# Mutational analysis of a minibinder against a DUF3227 domain-containing protein

The target is an archaeal DUF3227 domain-containing protein.

Target sequence: MRTQISTLFHETVNDCFRNALDGMGPTVRDVIYDLLAKKGIEHPEISSRFDDVVAILMDSLGASARVLIYRTMTLLCQEYQVRADFSYQDSLRDRMVLLRDRVVADHLYPKRVQRNDPVLSTPTTQLAENPPAILSSGK

Starting binder sequence: SIEYDKKEVKKAFDEHLKKYPLEDEIAEKLYLGFSETMVENPEILESFIAAGVYVGDKSGSILGKFMAAAMKEVVKLVKFLPKN

All structures here are computed, and each effect comes from comparing predictions, not measurements.

1. One would expect the F48L/Y54Q mutant to bind far more weakly than the starting design, which is the first baseline. In the binder's third helix, F48 rests against target M24 and V67, while Y54 grazes target Y70, Y88 and Q89. The mutant cannot be placed reliably. Lost hydrophobic contact is a plausible cause, but either mutation could be responsible.

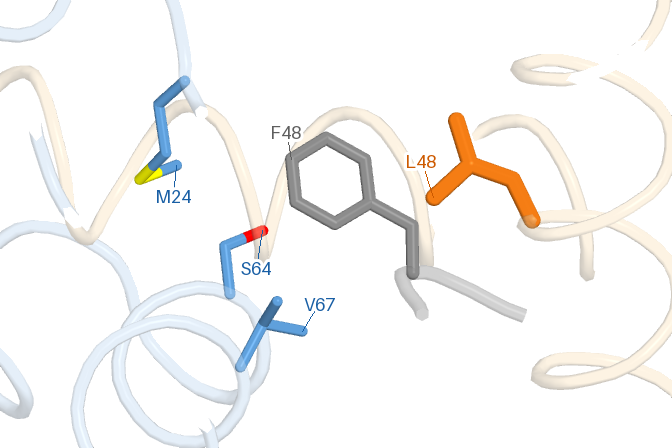
F48L laid onto the earlier pose beside target M24, S64 and V67, with the old side chain gray, the new one orange and target residues blue. Here and below, any dashes link polar atoms that lie close in one sampled model; the description keeps to bonds found in a majority of the models.

2. The predicted status of L22M/G60A is affinity retained. Binder loop residue 22 lies against target S60 as either leucine or methionine. Binder A60 sits closer to target A63 than the glycine does and adds a backbone hydrogen bond to target S64. These contacts bring no evident benefit, and neither mutation is kept.

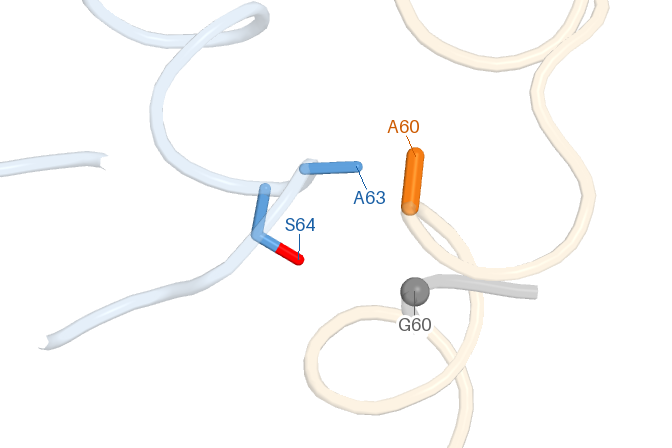
G60A with target A63 and S64.

3. In the presence of E23D and S47A, modelled binding appears diminished. Binder E23 forms a salt bridge from a loop to target K38, and binder S47 just reaches target V67 and R71. The shorter aspartate may struggle to span the same gap, although the mutant gives no dependable pose to check this against.

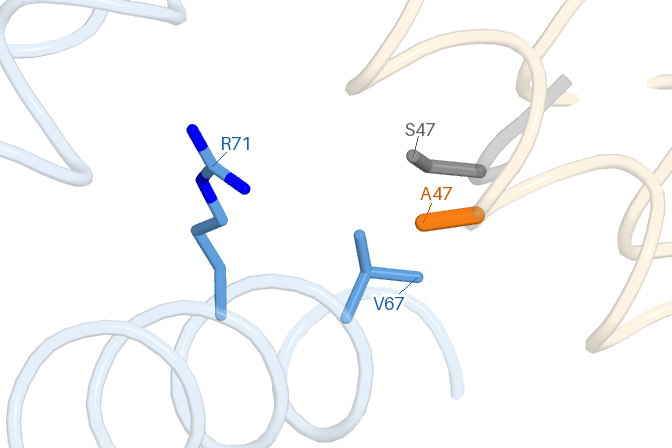
S47A with target V67 and R71.

4. Following E36N and T37M, the binder is predicted to bind far less tightly. In its second helix, E36 hydrogen-bonds to target T27, and T37 to the backbone of target M24. Asparagine shortens the first side chain and methionine removes the hydroxyl of the second, so both bonds may be lost. The mutant's placement is uncertain.

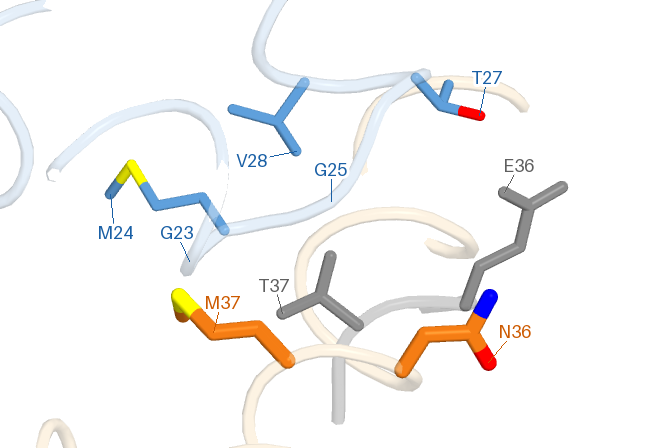
T37M and E36N with target G23, M24, G25, T27 and V28.

5. The F34V/Y54R mutant would be expected to bind more weakly than the baseline. Binder F34, in the second helix, covers the hydrophobic target residues M24 and V28, and valine probably covers them less well. Arginine also puts a charge where binder Y54 skims target tyrosines. No reliable pose emerges to distinguish these effects.

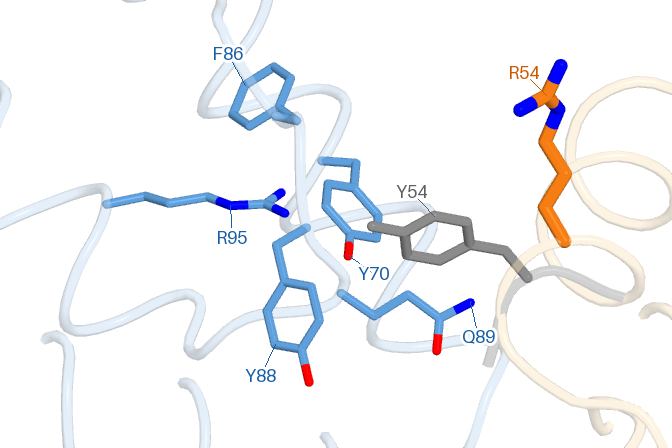
Y54R laid onto the earlier pose, with target Y70, F86, Y88, Q89 and R95.

6. For Y54F/A70I, predicted affinity is greatly diminished. Binder Y54 loses only its hydroxyl, and A70, in the binder's fourth helix, has no persistent target contact. The baseline contacts do not explain so large a loss, and the mutant has no well-defined pose.

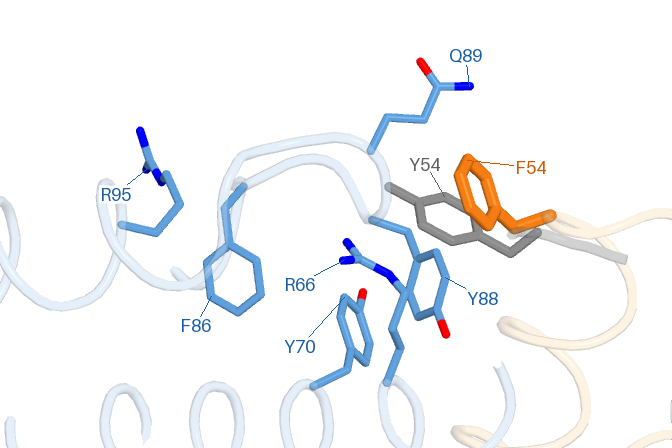
Y54F with target R66, Y70, F86, Y88, Q89 and R95.

7. With E43K and F48I present, computed binding appears much weaker, and the binder's position becomes uncertain. Binder E43 makes no lasting target contact, whereas F48 meets target M24 and V67. A β-branched isoleucine may fit poorly there in this arrangement, but the charge reversal could also contribute.

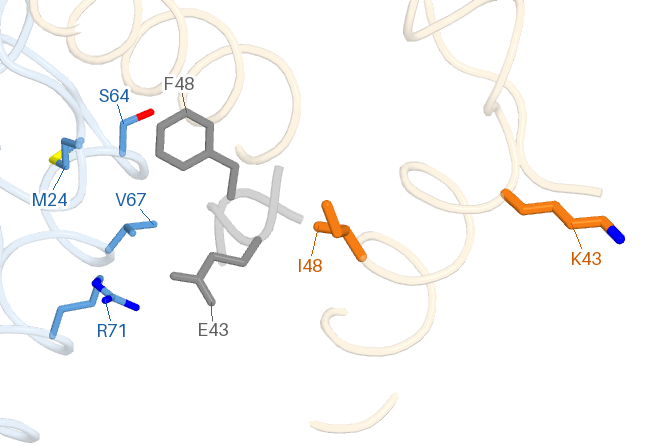
F48I and E43K laid onto the earlier pose, with target M24, S64, V67 and R71.

8. After Y54K and V55N, the binder is expected to hold the target far less tightly. Both original residues make only glancing contacts, in the case of V55 with target A63 and Q89. The mutant is not placed with confidence. Two strongly polar replacements may remove nonpolar surface that supports the third helix or its docking.

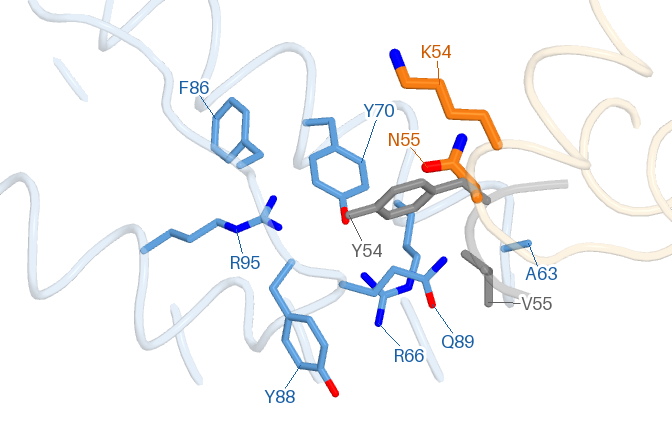
Y54K and V55N laid onto the earlier pose, near target A63, Y70, Y88 and Q89.

9. One would expect E36T/I44D to bind much more weakly than the baseline. Threonine may be too short to keep the hydrogen bond from binder E36 to target T27. Binder I44 brushes target M24 and R71, and although aspartate might pair with the arginine, it would be costly to bury beside methionine. Without a trustworthy pose, both explanations remain tentative.

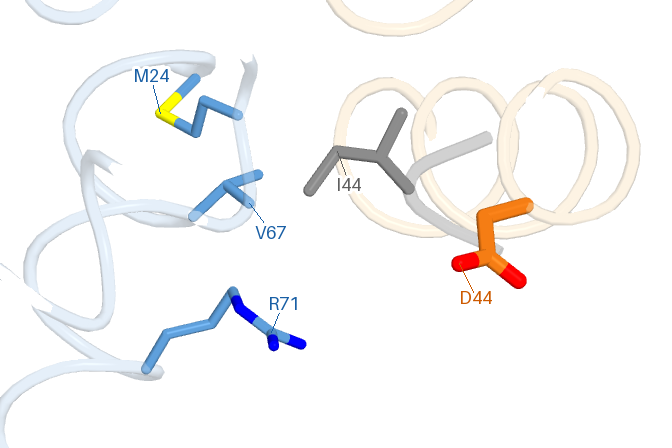
I44D laid onto the earlier pose, with target M24, V67 and R71.

10. The predicted status of S47W/L81V is affinity greatly improved. Where serine scarcely reaches the target, binder W47 lies against target V67, Y70, R71 and T74 along one helix. Binder residue 81 has no stable target contact before or after, so the broad indole ring is the likelier cause, although it is not tested alone. The pose also shifts: binder F34, I44 and V53 gain packing against target L61, M24 and A63, respectively, while binder H16 releases target S60 and L61, and binder Y20 leaves target G62. Both mutations are carried into the new baseline.

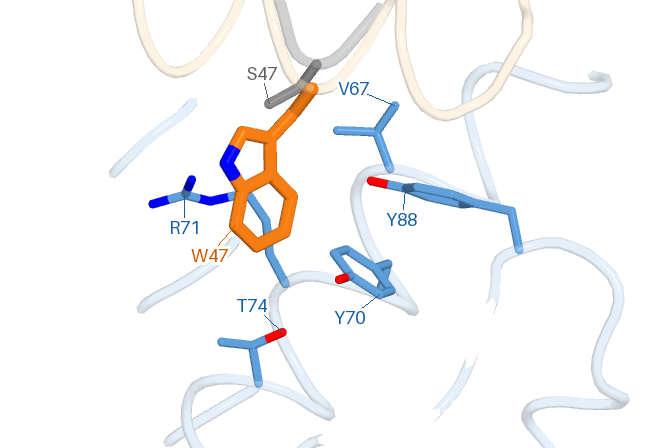
S47W with target V67, Y70, R71, T74 and Y88.

11. In the presence of W47Y and A51K, predicted binding appears sharply diminished, and no reliable pose remains. Tyrosine offers a smaller ring to the patch around target Y70. Binder A51 sits against target Y88, where a long, charged lysine may not fit.

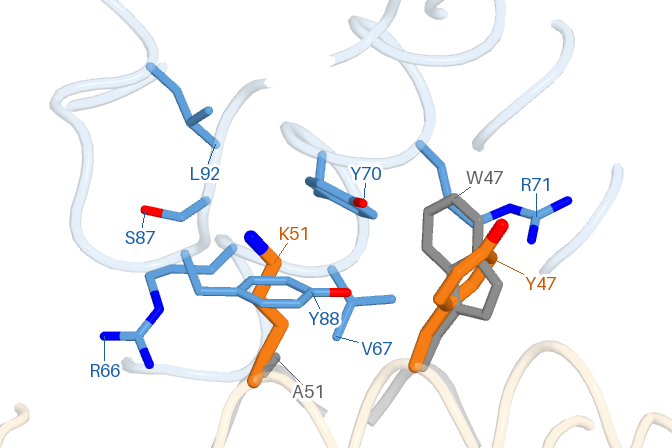
W47Y and A51K laid onto the earlier pose, near target R66, V67, Y70, R71 and Y88.

12. Following W47K and L63I, the binder is predicted to bind far less tightly. Lysine replaces the indole with a positive charge near target R71, which may repel it. In the binder's fourth helix, L63 contacts target L61, and the different branching of isoleucine may disturb that fit. The mutant's own contacts cannot be assigned.

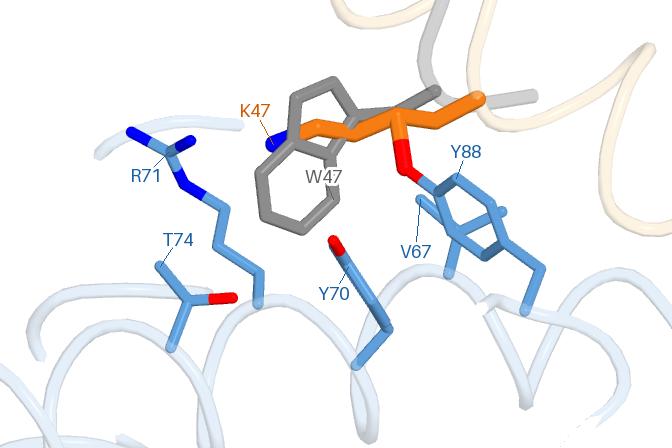
W47K with target V67, Y70, R71, T74 and Y88.

13. The F48V/G52F mutant would be expected to bind more tightly than the baseline. Binder F48 touches target M24, S64 and V67, whereas V48, in a shifted pose, meets target R66, V67 and Y70. One helical turn along, binder F52 reaches target A63 and S64 from a site where glycine has no steady contact. Moving the aromatic bulk along the helix may let the surfaces fit better, though the mutations are not separated.

The second helix adjusts too. Binder I26, K29 and F34 gain contacts with target V31, T27 and S64, respectively. Binder L30 leaves target V31, binder F34 leaves target V28, and binder T37 loses its hydrogen bond to target M24. Both mutations join the baseline.

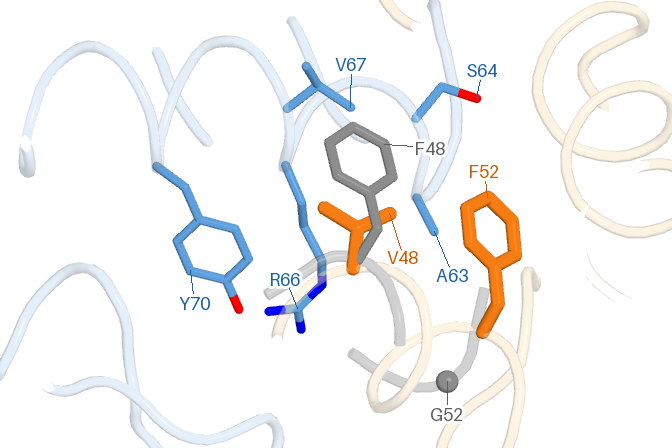
F48V and G52F with target A63, S64, R66, V67 and Y70, the old binder laid onto the new pose.

14. For V48F/A50S, computed affinity is diminished. The restored binder F48 returns to target M24, S64 and V67, and the second helix partly resumes its earlier contacts. Binder residue 50 trades packing against target Y88 for hydrogen bonds to the backbone of target L135 and S136. These lie near the chain's end, where flexibility may make them a poor substitute.

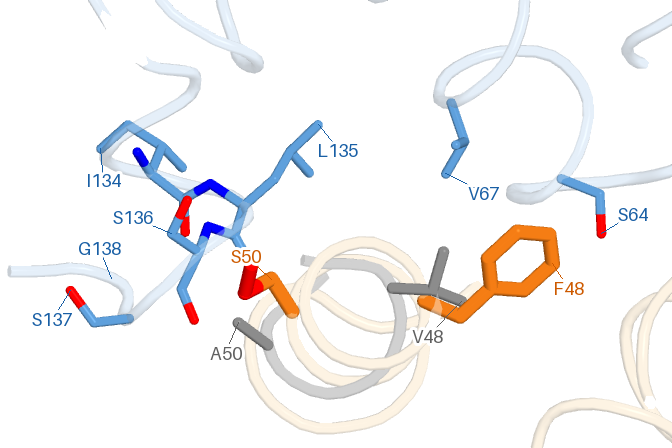
V48F and A50S with target S64, V67, L135 and S136, the old binder laid onto the new pose.

15. With S59H and G64L present, modelled binding appears greatly reduced. Binder S59 skims target M58, D59 and G62, and binder G64 skims target L61, G62 and S64. Larger side chains may crowd this turn between target helices, though the mutant's placement is too uncertain to show a clash.

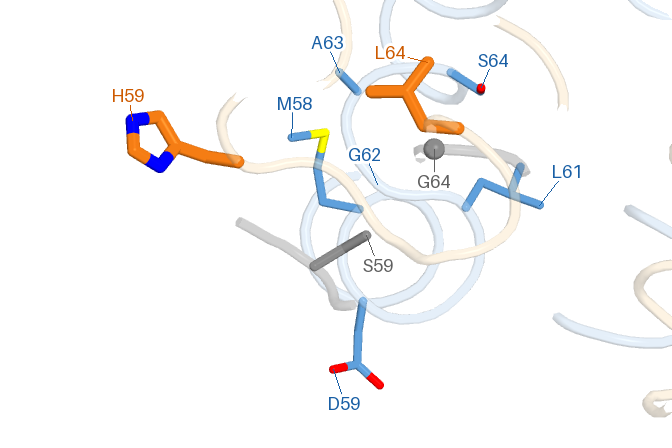
G64L and S59H with target M58, D59, L61, G62, A63 and S64.

16. After W47Q and V48F, the binder is expected to bind about as tightly as the baseline. In that baseline, binder W47 lies against target Y70, A84, D85 and F86 and hydrogen-bonds to the backbone of the last. In a shifted pose, glutamine contacts target Y70, R71 and Y88 and hydrogen-bonds to the arginine, while binder F48 again meets target M24, S64 and V67. Tryptophan is therefore replaceable in this combination, perhaps because the new contacts compensate. Neither mutation is kept.

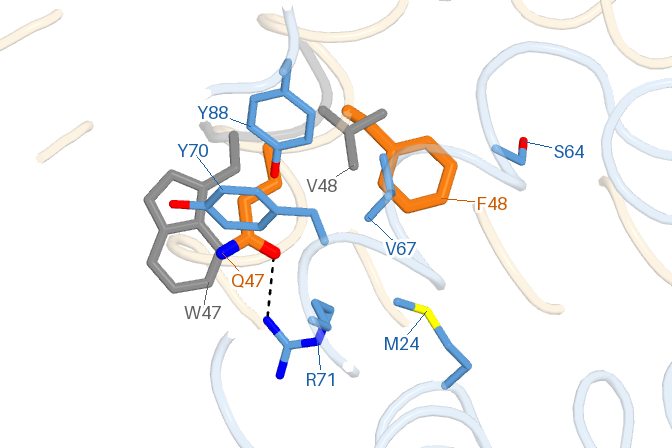
W47Q and V48F with target M24, S64, V67, Y70, R71 and Y88, the old binder laid onto the new pose.

17. One would expect Y54K/L63F to bind far more weakly than the baseline. Binder Y54 now rests on target Y88, and binder L63 fits against target L61 and S64. Lysine removes an aromatic pairing, and phenylalanine may overfill the leucine's site. No dependable pose is found.

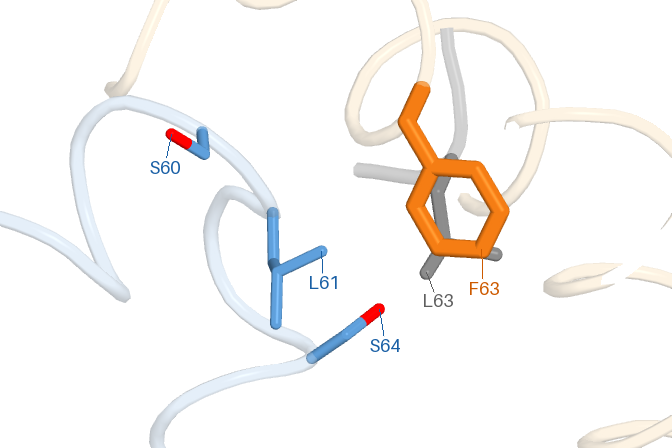
L63F with target S60, L61 and S64.

18. The predicted status of W47E/F52Y is affinity diminished. Binder E47 touches target V67 and Y70 and forms a salt bridge with target R71, but gives up the target loop from A84 to F86. Binder Y52 keeps the phenylalanine's contacts and adds hydrogen bonds to target S64 and the backbone of target L61. As the pose shifts, binder F34 and T37 both leave target V67. The new polar bonds apparently fail to repay the lost packing.

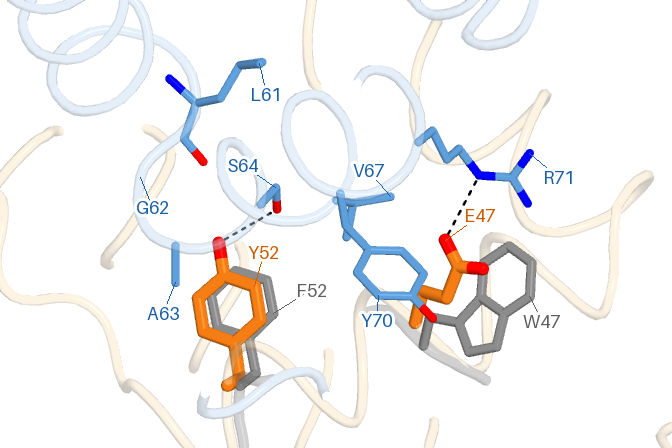
W47E and F52Y with target L61, A63, S64, V67, Y70 and R71, the old binder laid onto the new pose.

19. In the presence of F34I and N41Y, computed binding appears strongly diminished. Binder I34 retains target M24, S64 and V67 but loses the ring's contact with target L61. Binder Y41, in a loop, hydrogen-bonds to target R71 as asparagine does and also leans against it, while binder T37 loses contact with that arginine. Binder W47 gains target R66 and Y88 but loses target A84 and its hydrogen bond to target F86. These mixed changes only partly explain the size of the decline.

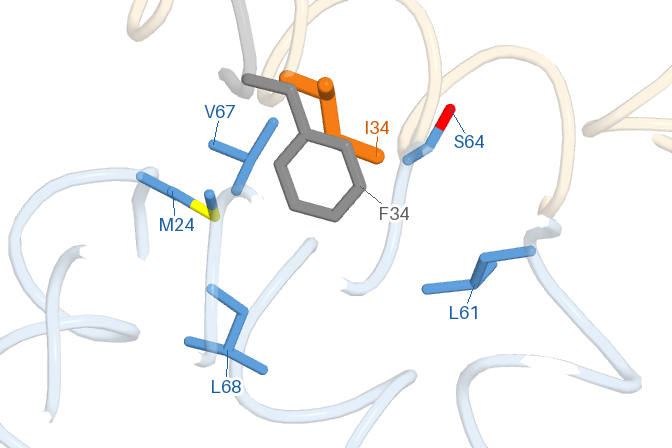
F34I with target M24, L61, S64, V67 and L68.

The best design overall is mutant 13, which carries S47W, F48V, G52F and L81V. It has a confidently modelled interface and is predicted to bind far more tightly than the starting design.

Final binder sequence: SIEYDKKEVKKAFDEHLKKYPLEDEIAEKLYLGFSETMVENPEILEWVIAAFVYVGDKSGSILGKFMAAAMKEVVKLVKFVPKN

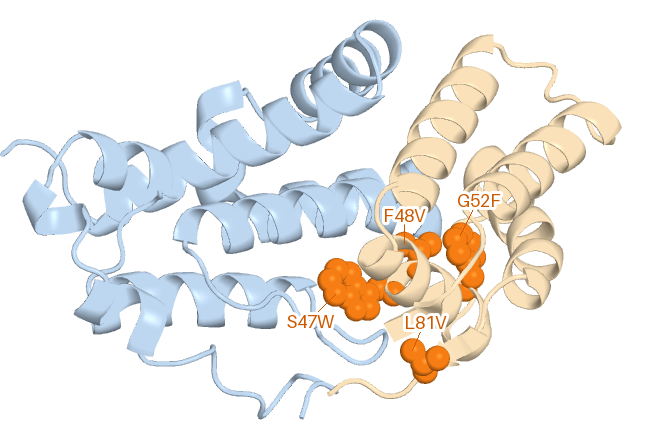
The final complex, with the target pale blue, the binder pale orange and side chains that differ from the start as orange spheres.

The predictions favor a binder whose second and third helices cover target M24 and the helical face from target A63 to R71 with largely nonpolar side chains. Binder position 47 suits a residue that can both pack and hydrogen-bond near target Y70: tryptophan, or glutamine when paired with F48. A compact V48 works together with an aromatic F52 over target A63 and S64. Because every mutant carries two changes, these preferences apply to combinations.

The predictions also favor keeping binder F34 and L63 against target L61 and S64, N41 beside target R71, and A50 and Y54 against target Y88, along with the binder's E36 and T37. They argue against added bulk at binder positions 51, 59 and 64, against charge at 44, 47 and 54, and against exchanging broad packing for a salt bridge or peripheral hydrogen bonds.